The target is a HigA family addiction module antidote protein from Oscillatoriaceae, and the sequence shown may be only one domain of it. HigA proteins are the antitoxin halves of bacterial toxin-antitoxin pairs. The binder is a minibinder of 87 residues. The structures here are computed, and so are the outcomes: each is a modelled shift in binding, and nothing has been measured.

Target sequence: MSVSQLRLLPVHPGEVLFEDFLKPTNMSAKELAAALKVSDGEIAAIINGEGGIEANIALRLARFFGTSEEVWMNLQSRYELEVAKDSLKEAIEREVVPFKT
Starting binder sequence: MEEEERRIKVLRKMRRLLLVLSNLIPFEPKLGEPGLEIAIEILEEMEEMFKEYGLGEDEDGQEYREEWKRLKEKMEAYLKKLEAEAQ

Co-folded model of the target and the binder:
Amino acid sequence: MSVSQLRLLPVHPGEVLFEDFLKPTNMSAKELAAALKVSDGEIAAIINGEGGIEANIALRLARFFGTSEEVWMNLQSRYELEVAKDSLKEAIEREVVPFKT
Amino acid sequence: MEEEERRIKVLRKMRRLLLVLSNLIPFEPKLGEPGLEIAIEILEEMEEMFKEYGLGEDEDGQEYREEWKRLKEKMEAYLKKLEAEAQ
């Protein structure tokens, strides 16, 4: 991966959760899982970038951290779009004609 | 090379922090105390990053600084609103 491509690397919501929510509050993934009443494995997968944040976790995070319910779903959907664009955009632009009115 | 690599890592971190801020602000629904504290800490961290790395003067960093300024202004307005409600 080139140095300039590092700047554009999609941001997984697990990176946000770990770097911007857990580390500043000195909370472990295990402590978070216990607080959210979900499995350690589910939180670990999210933080490692191996799983996405689904609605159940997003709602629990929103309640626990006092944010809107949309925060985590917005981060997740943005990540999914950015990953998909990196691999599929040229093919889609070639294959799909915009709707005309 | 090494300086450019460090610059790119800082720019990527700023992009991440702006993504978080843009989702925490506009404050609807109202942020709980942890959410508010996190938003404030991110705004302050980015301010220090602009000073430390000089990115506010960098063409590539100027867009991030302008977005940060808009979000900071929204935060300041929100805090003034909270103060008024507490009186």

The site on the target combines a greasy surface with a good deal of charge. Leu6, Leu8, Leu9, Pro10 and Val11 form a mostly hydrophobic loop stretch. Next to it, helices present the acidic residues Glu15, Glu19, Asp20 and Glu82, along with Arg78. Val16, Phe21, Phe65, Val71 and Leu75 add hydrophobic surface, Asn74 is polar, and the short loop Gly66-Thr67-Ser68 closes one side. In the starting design the binder's first helix covers most of this, with arginines near the acids and leucines over the greasy parts. The following loop and the second helix meet the target around Phe65 to Ser68. The starting design is the first reference.

Trial 1 puts alanine in place of Gly35, at the start of the binder's second helix. The glycine makes a backbone-to-backbone hydrogen bond with target Phe65 and has no side chain to add. Once alanine is introduced, the predicted interaction between this binder and the target strengthens, and the mutation joins the reference. The backbone bond remains, and the new methyl group rests against target Thr67. A small extra contact at no cost to the backbone bond is a likely reason.

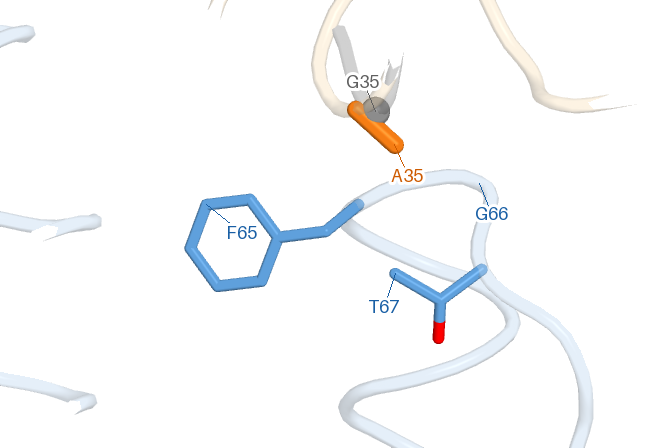
Alanine in place of Gly35 on the binder, near target Phe65, Gly66 and Thr67, with the old side chain gray, the new one orange and the target's residues blue. The close-ups each come from a single predicted structure, whose polar contacts are dashed; a bond that most other predictions lack is treated as absent in the text.

Trial 2 puts glutamine in place of Phe27, in the binder's loop after the first helix. The phenylalanine has no steady contact with the target. Glutamine at this position is expected to lower affinity for the target, and by a large margin, so the reference stays as it is. Glutamine makes no steady contact either, while binder Leu24 gains one with target Phe21. The interface doesn't account for the loss. Perhaps the aromatic ring supports the binder's own fold, where a polar side chain would be a poor substitute.

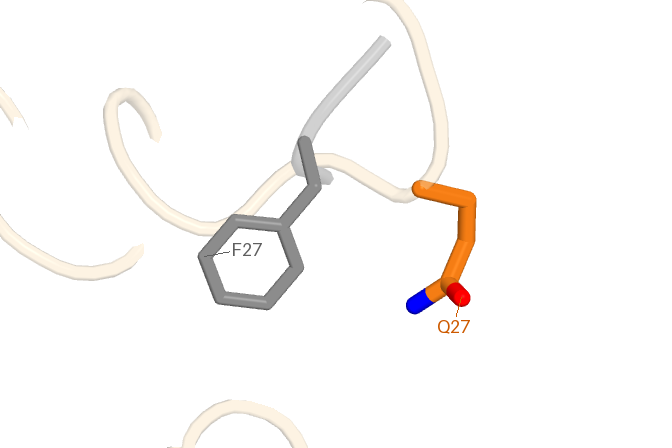
Glutamine in place of Phe27, with the old binder laid onto the new pose and no target residue close enough to be drawn.

Trial 3 makes two mutations in the same loop: alanine in place of Pro29, which sits against target Ser68, and isoleucine in place of Gly32, whose backbone hydrogen-bonds with the backbone of target Gly66. Summary for the pair: a severe predicted setback, and the reference is kept. Alanine loses the Ser68 contact. Isoleucine keeps the backbone bond and lies against Gly66, which Ala35 now touches too. The lost proline contact may contribute, but the two changes can't be separated here.

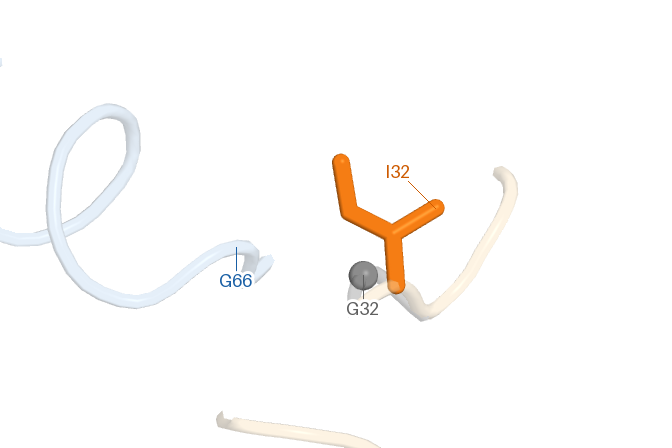
Isoleucine in place of Gly32, beside target Gly66.

Trial 4 puts valine in place of Arg12, on the first helix. The arginine side chain hydrogen-bonds to the backbone of target Leu9 and Pro10, lies along Leu9, and forms a salt bridge with Glu15. Once valine is in the sequence, affinity is predicted to be lower, and the reference doesn't change. Valine touches only Leu6, though Ala35 picks up Gly66. The likely reason is that a short, uncharged side chain can't replace either the salt bridge or the hydrogen bonds.

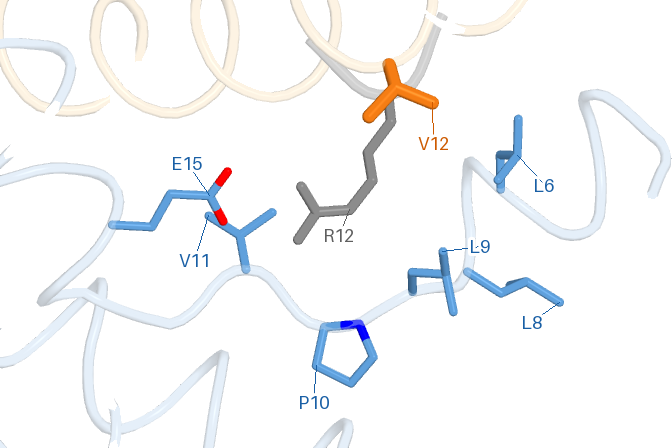
Valine in place of Arg12, among target Leu6, Leu8, Leu9, Pro10, Val11 and Glu15.

Trial 5 puts glutamate in place of Asp60, on the binder's third helix. In the reference the aspartate only grazes target Val3. Our model estimates that glutamate does not appreciably change binding, so the reference stands. The longer acid does reach target Arg7 and forms a salt bridge with it, and Arg12 adds a hydrogen bond to the backbone of Leu6. A salt bridge at the edge of an interface may gain little if the charges are already well served by water.

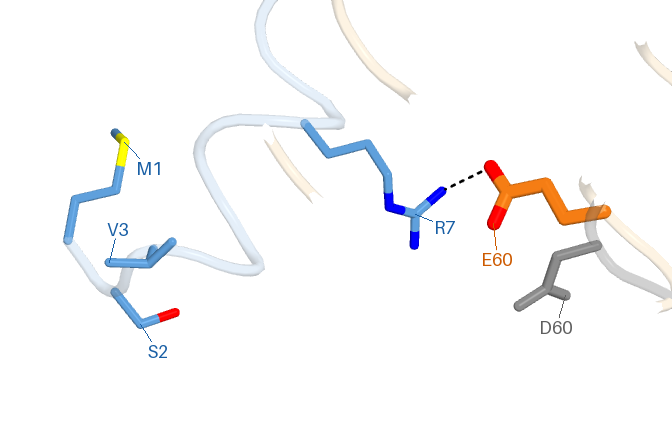
Glutamate in place of Asp60, near target Met1, Ser2, Val3 and Arg7.

Trial 6 combines glutamate in place of Gly32, the loop residue with the backbone bond to target Gly66, and isoleucine in place of Asp60, still only grazing Val3. Per the model, the pair probably enhances recognition of the target, and both mutations enter the reference. Glu32 keeps the backbone bond and adds side-chain contact with Gly66. Ile60 has no steady target contact. Leu24 gains Phe21, while Ala35 loses Thr67. The added contact at Gly66 may help, but the gain belongs to the pair.

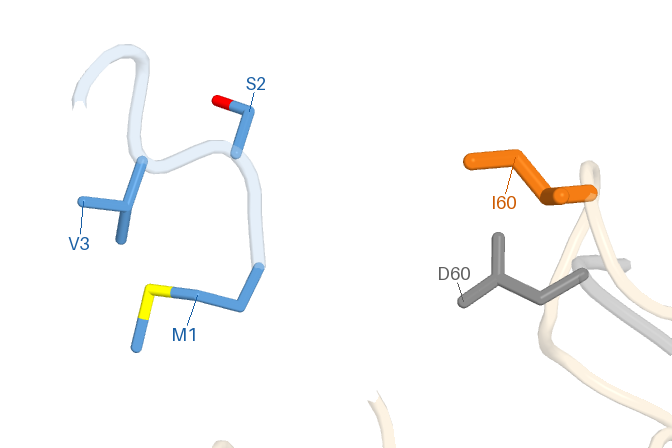
Isoleucine in place of Asp60, near target Met1, Ser2 and Val3.

Trial 7 puts lysine in place of Arg15 and arginine in place of Pro34. Arg15, on the first helix, lies against target Leu8, hydrogen-bonds to the backbone of Leu9 and forms a salt bridge with Glu82. Pro34, at the start of the second helix, covers Phe65. Once both are introduced, the interaction between this binder and the target is predicted to weaken greatly, and the reference is retained. The binder shifts on the target. Lys15 still bonds to the Leu9 backbone and touches Val11, but loses Glu82. Arg34 moves to Gly66, and Glu32 loses its backbone bond there. Swapping a compact hydrophobic residue for a charged one beside Phe65 is a plausible cause, though this trial doesn't isolate it.

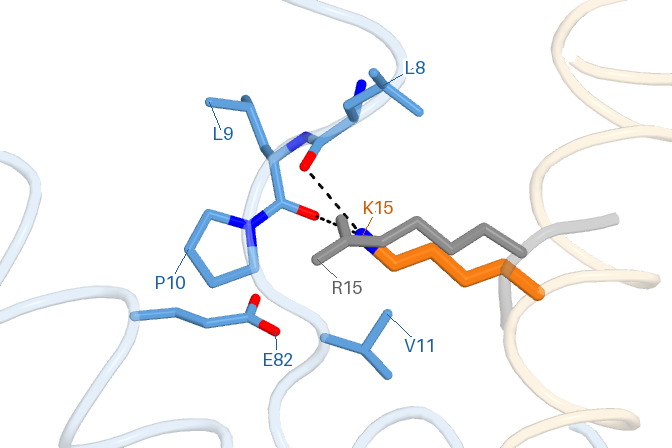
Lysine in place of Arg15, around target Leu8, Leu9, Pro10, Val11 and Glu82.

Trial 8 puts glutamine in place of Arg12 and phenylalanine in place of Leu19. Arg12 still holds Glu15 and the backbone of Leu9 and Pro10, and Leu19, farther along the same helix, packs against target Val11, Leu75 and Arg78. The pair is expected to lower affinity for the target substantially, and neither mutation is kept. Gln12 keeps a hydrogen bond to the Leu9 backbone and touches Leu8 and Leu9, but has no charge to offer Glu15. Phe19 loses Leu75. The missing salt bridge is a likely contributor, with the share due to Phe19 unknown.

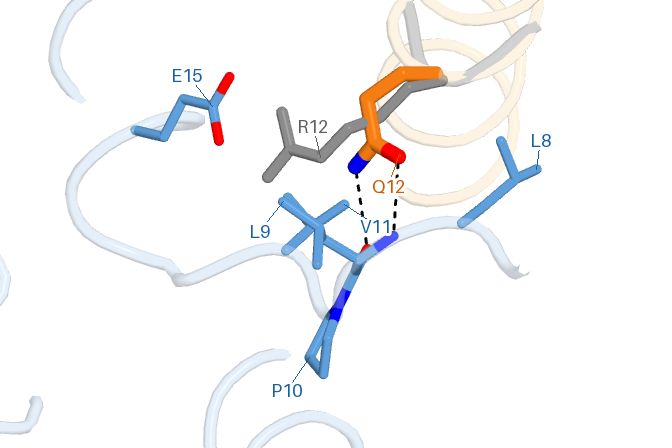
Glutamine in place of Arg12, among target Leu8, Leu9, Pro10, Val11 and Glu15.

Trial 9 returns to glutamine in place of Phe27, now with Ala35, Glu32 and Ile60 in the reference. The phenylalanine still has no steady target contact. Summary for this mutation: a large predicted setback, and the reference is unchanged. Glutamine again touches nothing steadily, although Ala35 gains contacts with Gly66 and Thr67. As in trial 2, the contacts offer no explanation, which again points to a possible role for the ring inside the binder.

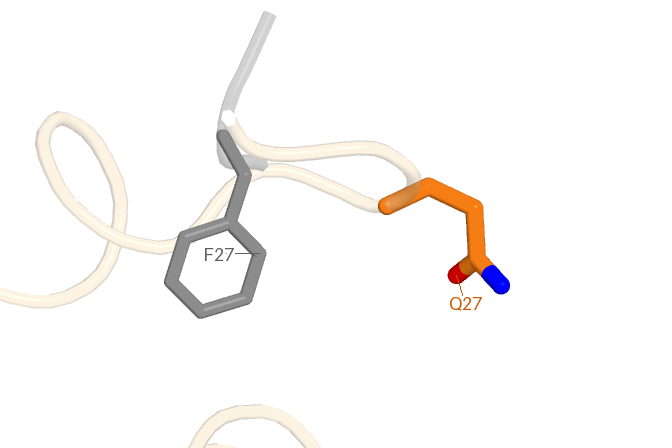
Glutamine in place of Phe27 in the newer reference, with the old binder laid onto the new pose and no target residue close enough to be drawn.

Trial 10 puts lysine in place of Arg15 again, this time with leucine in place of Glu28. Arg15 has the contacts described in trial 7, and Glu28, in the loop, hardly meets target Ser68. Once both are in the sequence, affinity is predicted to be higher, and both become part of the reference. Lys15 keeps the salt bridge with Glu82, hydrogen-bonds to the backbone of Leu8 and packs against Leu8 and Val11. Leu28 has no steady target contact, but neighboring Phe27 now meets Ser68. Leu11 gains Leu8 and Arg16 gains Asp20, while Leu24 loses Phe21 and Val71. Lysine preserves the positive charge that Glu82 favors, but the credit is shared.

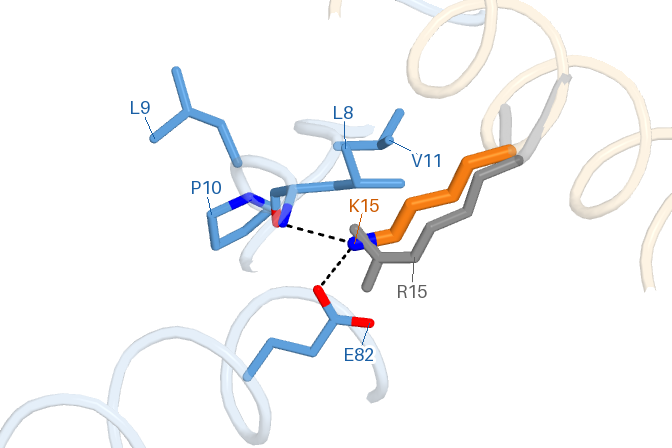
Lysine in place of Arg15 in the newer reference, around target Leu8, Leu9, Pro10, Val11 and Glu82.

Trial 11 puts phenylalanine in place of Ile8 and lysine in place of Val20, both on the first helix. Ile8 packs against target Leu6, and Val20 against Val16, Asp20 and Phe21. Our model estimates that the pair greatly diminishes binding, so the reference holds. The predicted complex is too uncertain for any new contacts to be read from it. A charged lysine is likely a poor fit beside Val16 and Phe21, but the effect of Phe8 can't be told apart.

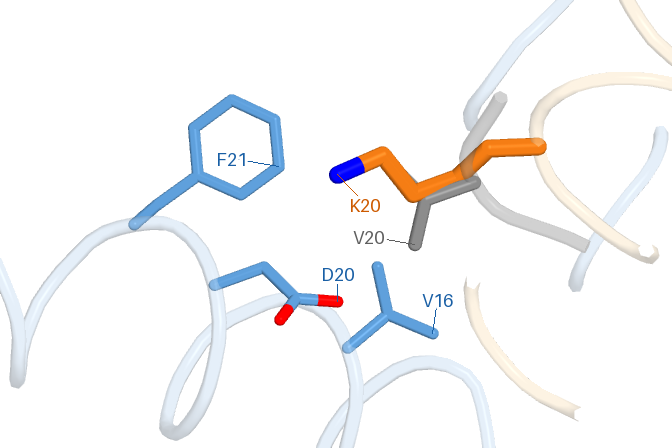
Lysine in place of Val20, near target Val16, Asp20 and Phe21.

Trial 12 puts glutamine in place of Ala35, which has the backbone bond to target Phe65 and a contact with Thr67. Per the model, glutamine probably impairs recognition of the target, and alanine stays in the reference. The new side chain hydrogen-bonds to the backbone of Gly66 and Thr67 and touches Thr67 and Ser68, while the backbone bond moves from Phe65 to Gly66. But the binder shifts, and Lys15 loses Glu82 and Leu8. The larger side chain may gain locally at the expense of contacts elsewhere.

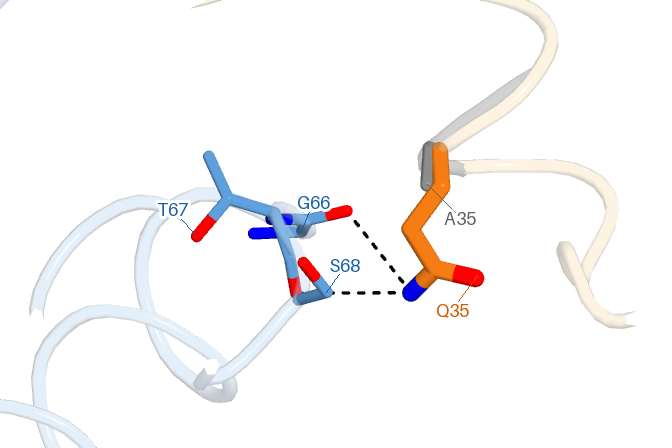
Glutamine in place of Ala35, near target Gly66, Thr67 and Ser68, with the old binder laid onto the new pose.

Trial 13 puts alanine in place of Asn23 and arginine in place of Pro34. Asn23, late in the first helix, packs against target Val71 and hydrogen-bonds to Asn74; Pro34 now only skims Phe65. Once both are introduced, the interaction between this binder and the target is predicted to weaken, and the reference is unaltered. Ala23 touches Leu75 instead, and Arg34 skims Phe65 much as proline did. Contacts with Leu8 and Leu9 thin out, despite small gains at Arg7, Ser68 and Val71. Losing the polar partner for Asn74 probably matters, but arginine at 34 may share the blame.

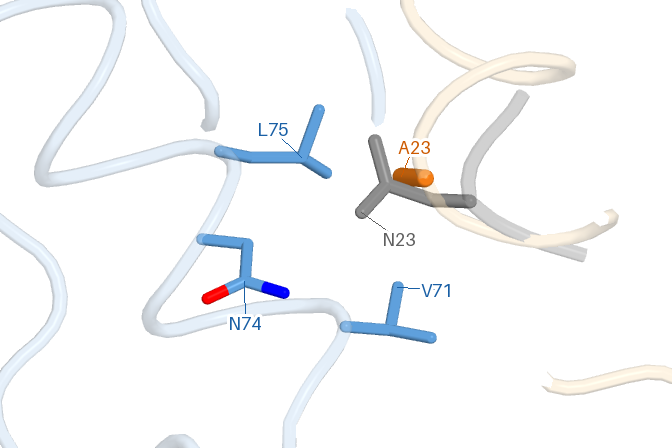
Alanine in place of Asn23, near target Val71, Asn74 and Leu75.

Trial 14 puts isoleucine in place of Asn23, with its hydrogen bond to Asn74, and methionine in place of Ala35, with its backbone bond to Phe65. The pair is expected to lower affinity for the target by a wide margin, and the reference remains. Ile23 packs against Val71 and Leu75 but can't hydrogen-bond to Asn74. Met35 spreads over Phe21, Phe65 and Thr67, yet the backbone bond is gone, and Ile38 loses Phe21. Added greasy contact apparently doesn't repay the lost polar ones, whichever mutation costs more.

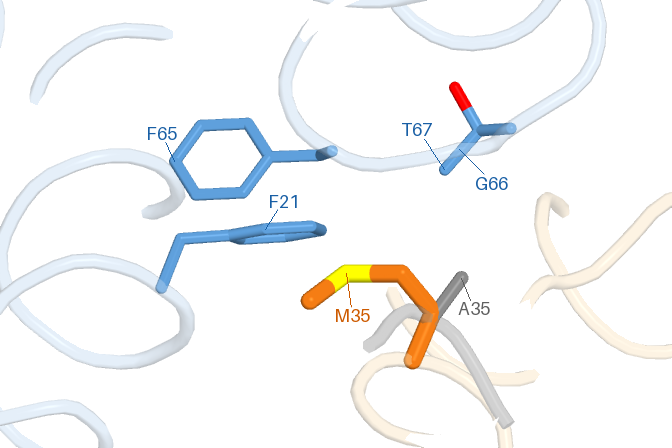
Methionine in place of Ala35, near target Phe21, Phe65, Gly66 and Thr67.

Trial 15 puts phenylalanine in place of Leu19, which packs against target Val11, Leu75 and Arg78, and aspartate in place of Glu59, a third-helix residue with no steady target contact. Summary for the pair: a predicted setback, with the reference left as it was. Phe19 keeps all three of leucine's contacts, Asp59 gains Val3, and Leu24 gains Val71. The contacts therefore don't explain the result; the bulkier ring may simply fit less well.

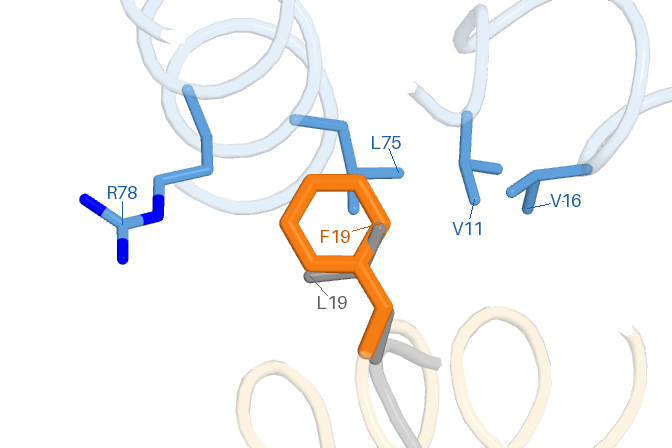
Phenylalanine in place of Leu19, near target Val11, Val16, Leu75 and Arg78.

Trial 16 puts glycine in place of Arg16, on the first helix. The arginine forms salt bridges with target Glu15 and Asp20 and packs along Val11, Val16 and Glu19. Once glycine is in the sequence, affinity is predicted to be much lower, and arginine stays. Glycine leaves only faint contact with Val11, Val16 and Asp20. Binder Lys13 forms a salt bridge with Asp20, but this evidently doesn't compensate. Losing both the charge and the long side chain is the likely reason.

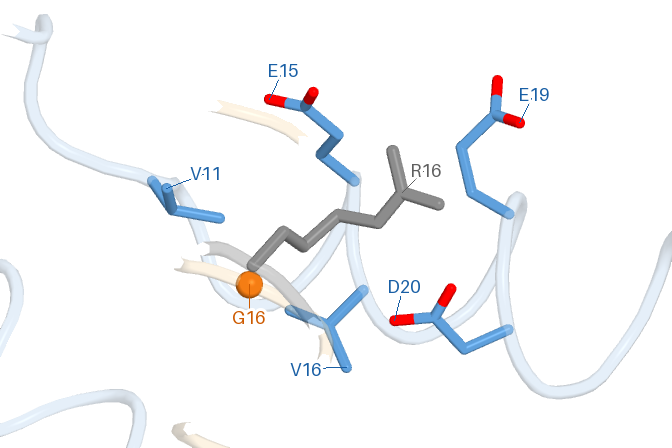
Glycine in place of Arg16, among target Val11, Glu15, Val16, Glu19 and Asp20.

The best design is thus the reference reached in trial 10, carrying Ala35, Glu32, Ile60, Lys15 and Leu28. Its predicted affinity is far better than that of the starting design, and its modelled interface is confident.

Final binder sequence: MEEEERRIKVLRKMKRLLLVLSNLIPFLPKLEEPALEIAIEILEEMEEMFKEYGLGEDEIGQEYREEWKRLKEKMEAYLKKLEAEAQ

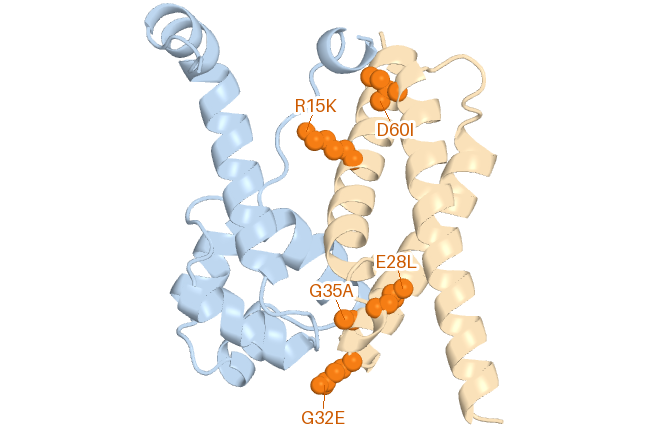
The whole final complex, with the target pale blue, the binder pale orange and the side chains that differ from the start as orange spheres.

Taken together, the predictions favor a first helix that pairs positive charge with the target's acids. Arg16 is the clearest case, meeting Glu15 and Asp20, and glycine there is very costly. Arg12 serves Glu15 and the Leu9-Pro10 backbone; valine alone loses ground, and glutamine does so in company with Phe19. At position 15 a positive side chain facing Glu82 is favored, and lysine does well beside Leu28 though not beside Arg34. Between these charges, the greasy surface favors modest hydrophobic residues: Leu19 over phenylalanine and Val20 over lysine, though each alternative was tried only alongside another mutation. Asn23, facing Asn74, appears worth keeping polar, with the same caution. Where the second helix begins, small Ala35 is favored over glycine and glutamine, and probably over methionine. Glu32 is compatible with the backbone bond to Gly66, and position 60 tolerates a change of acid or, alongside Glu32, a hydrophobic residue. Phe27 is best left alone even when it touches nothing on the target. Arginine at 34 is best avoided, since both pairs containing it do worse.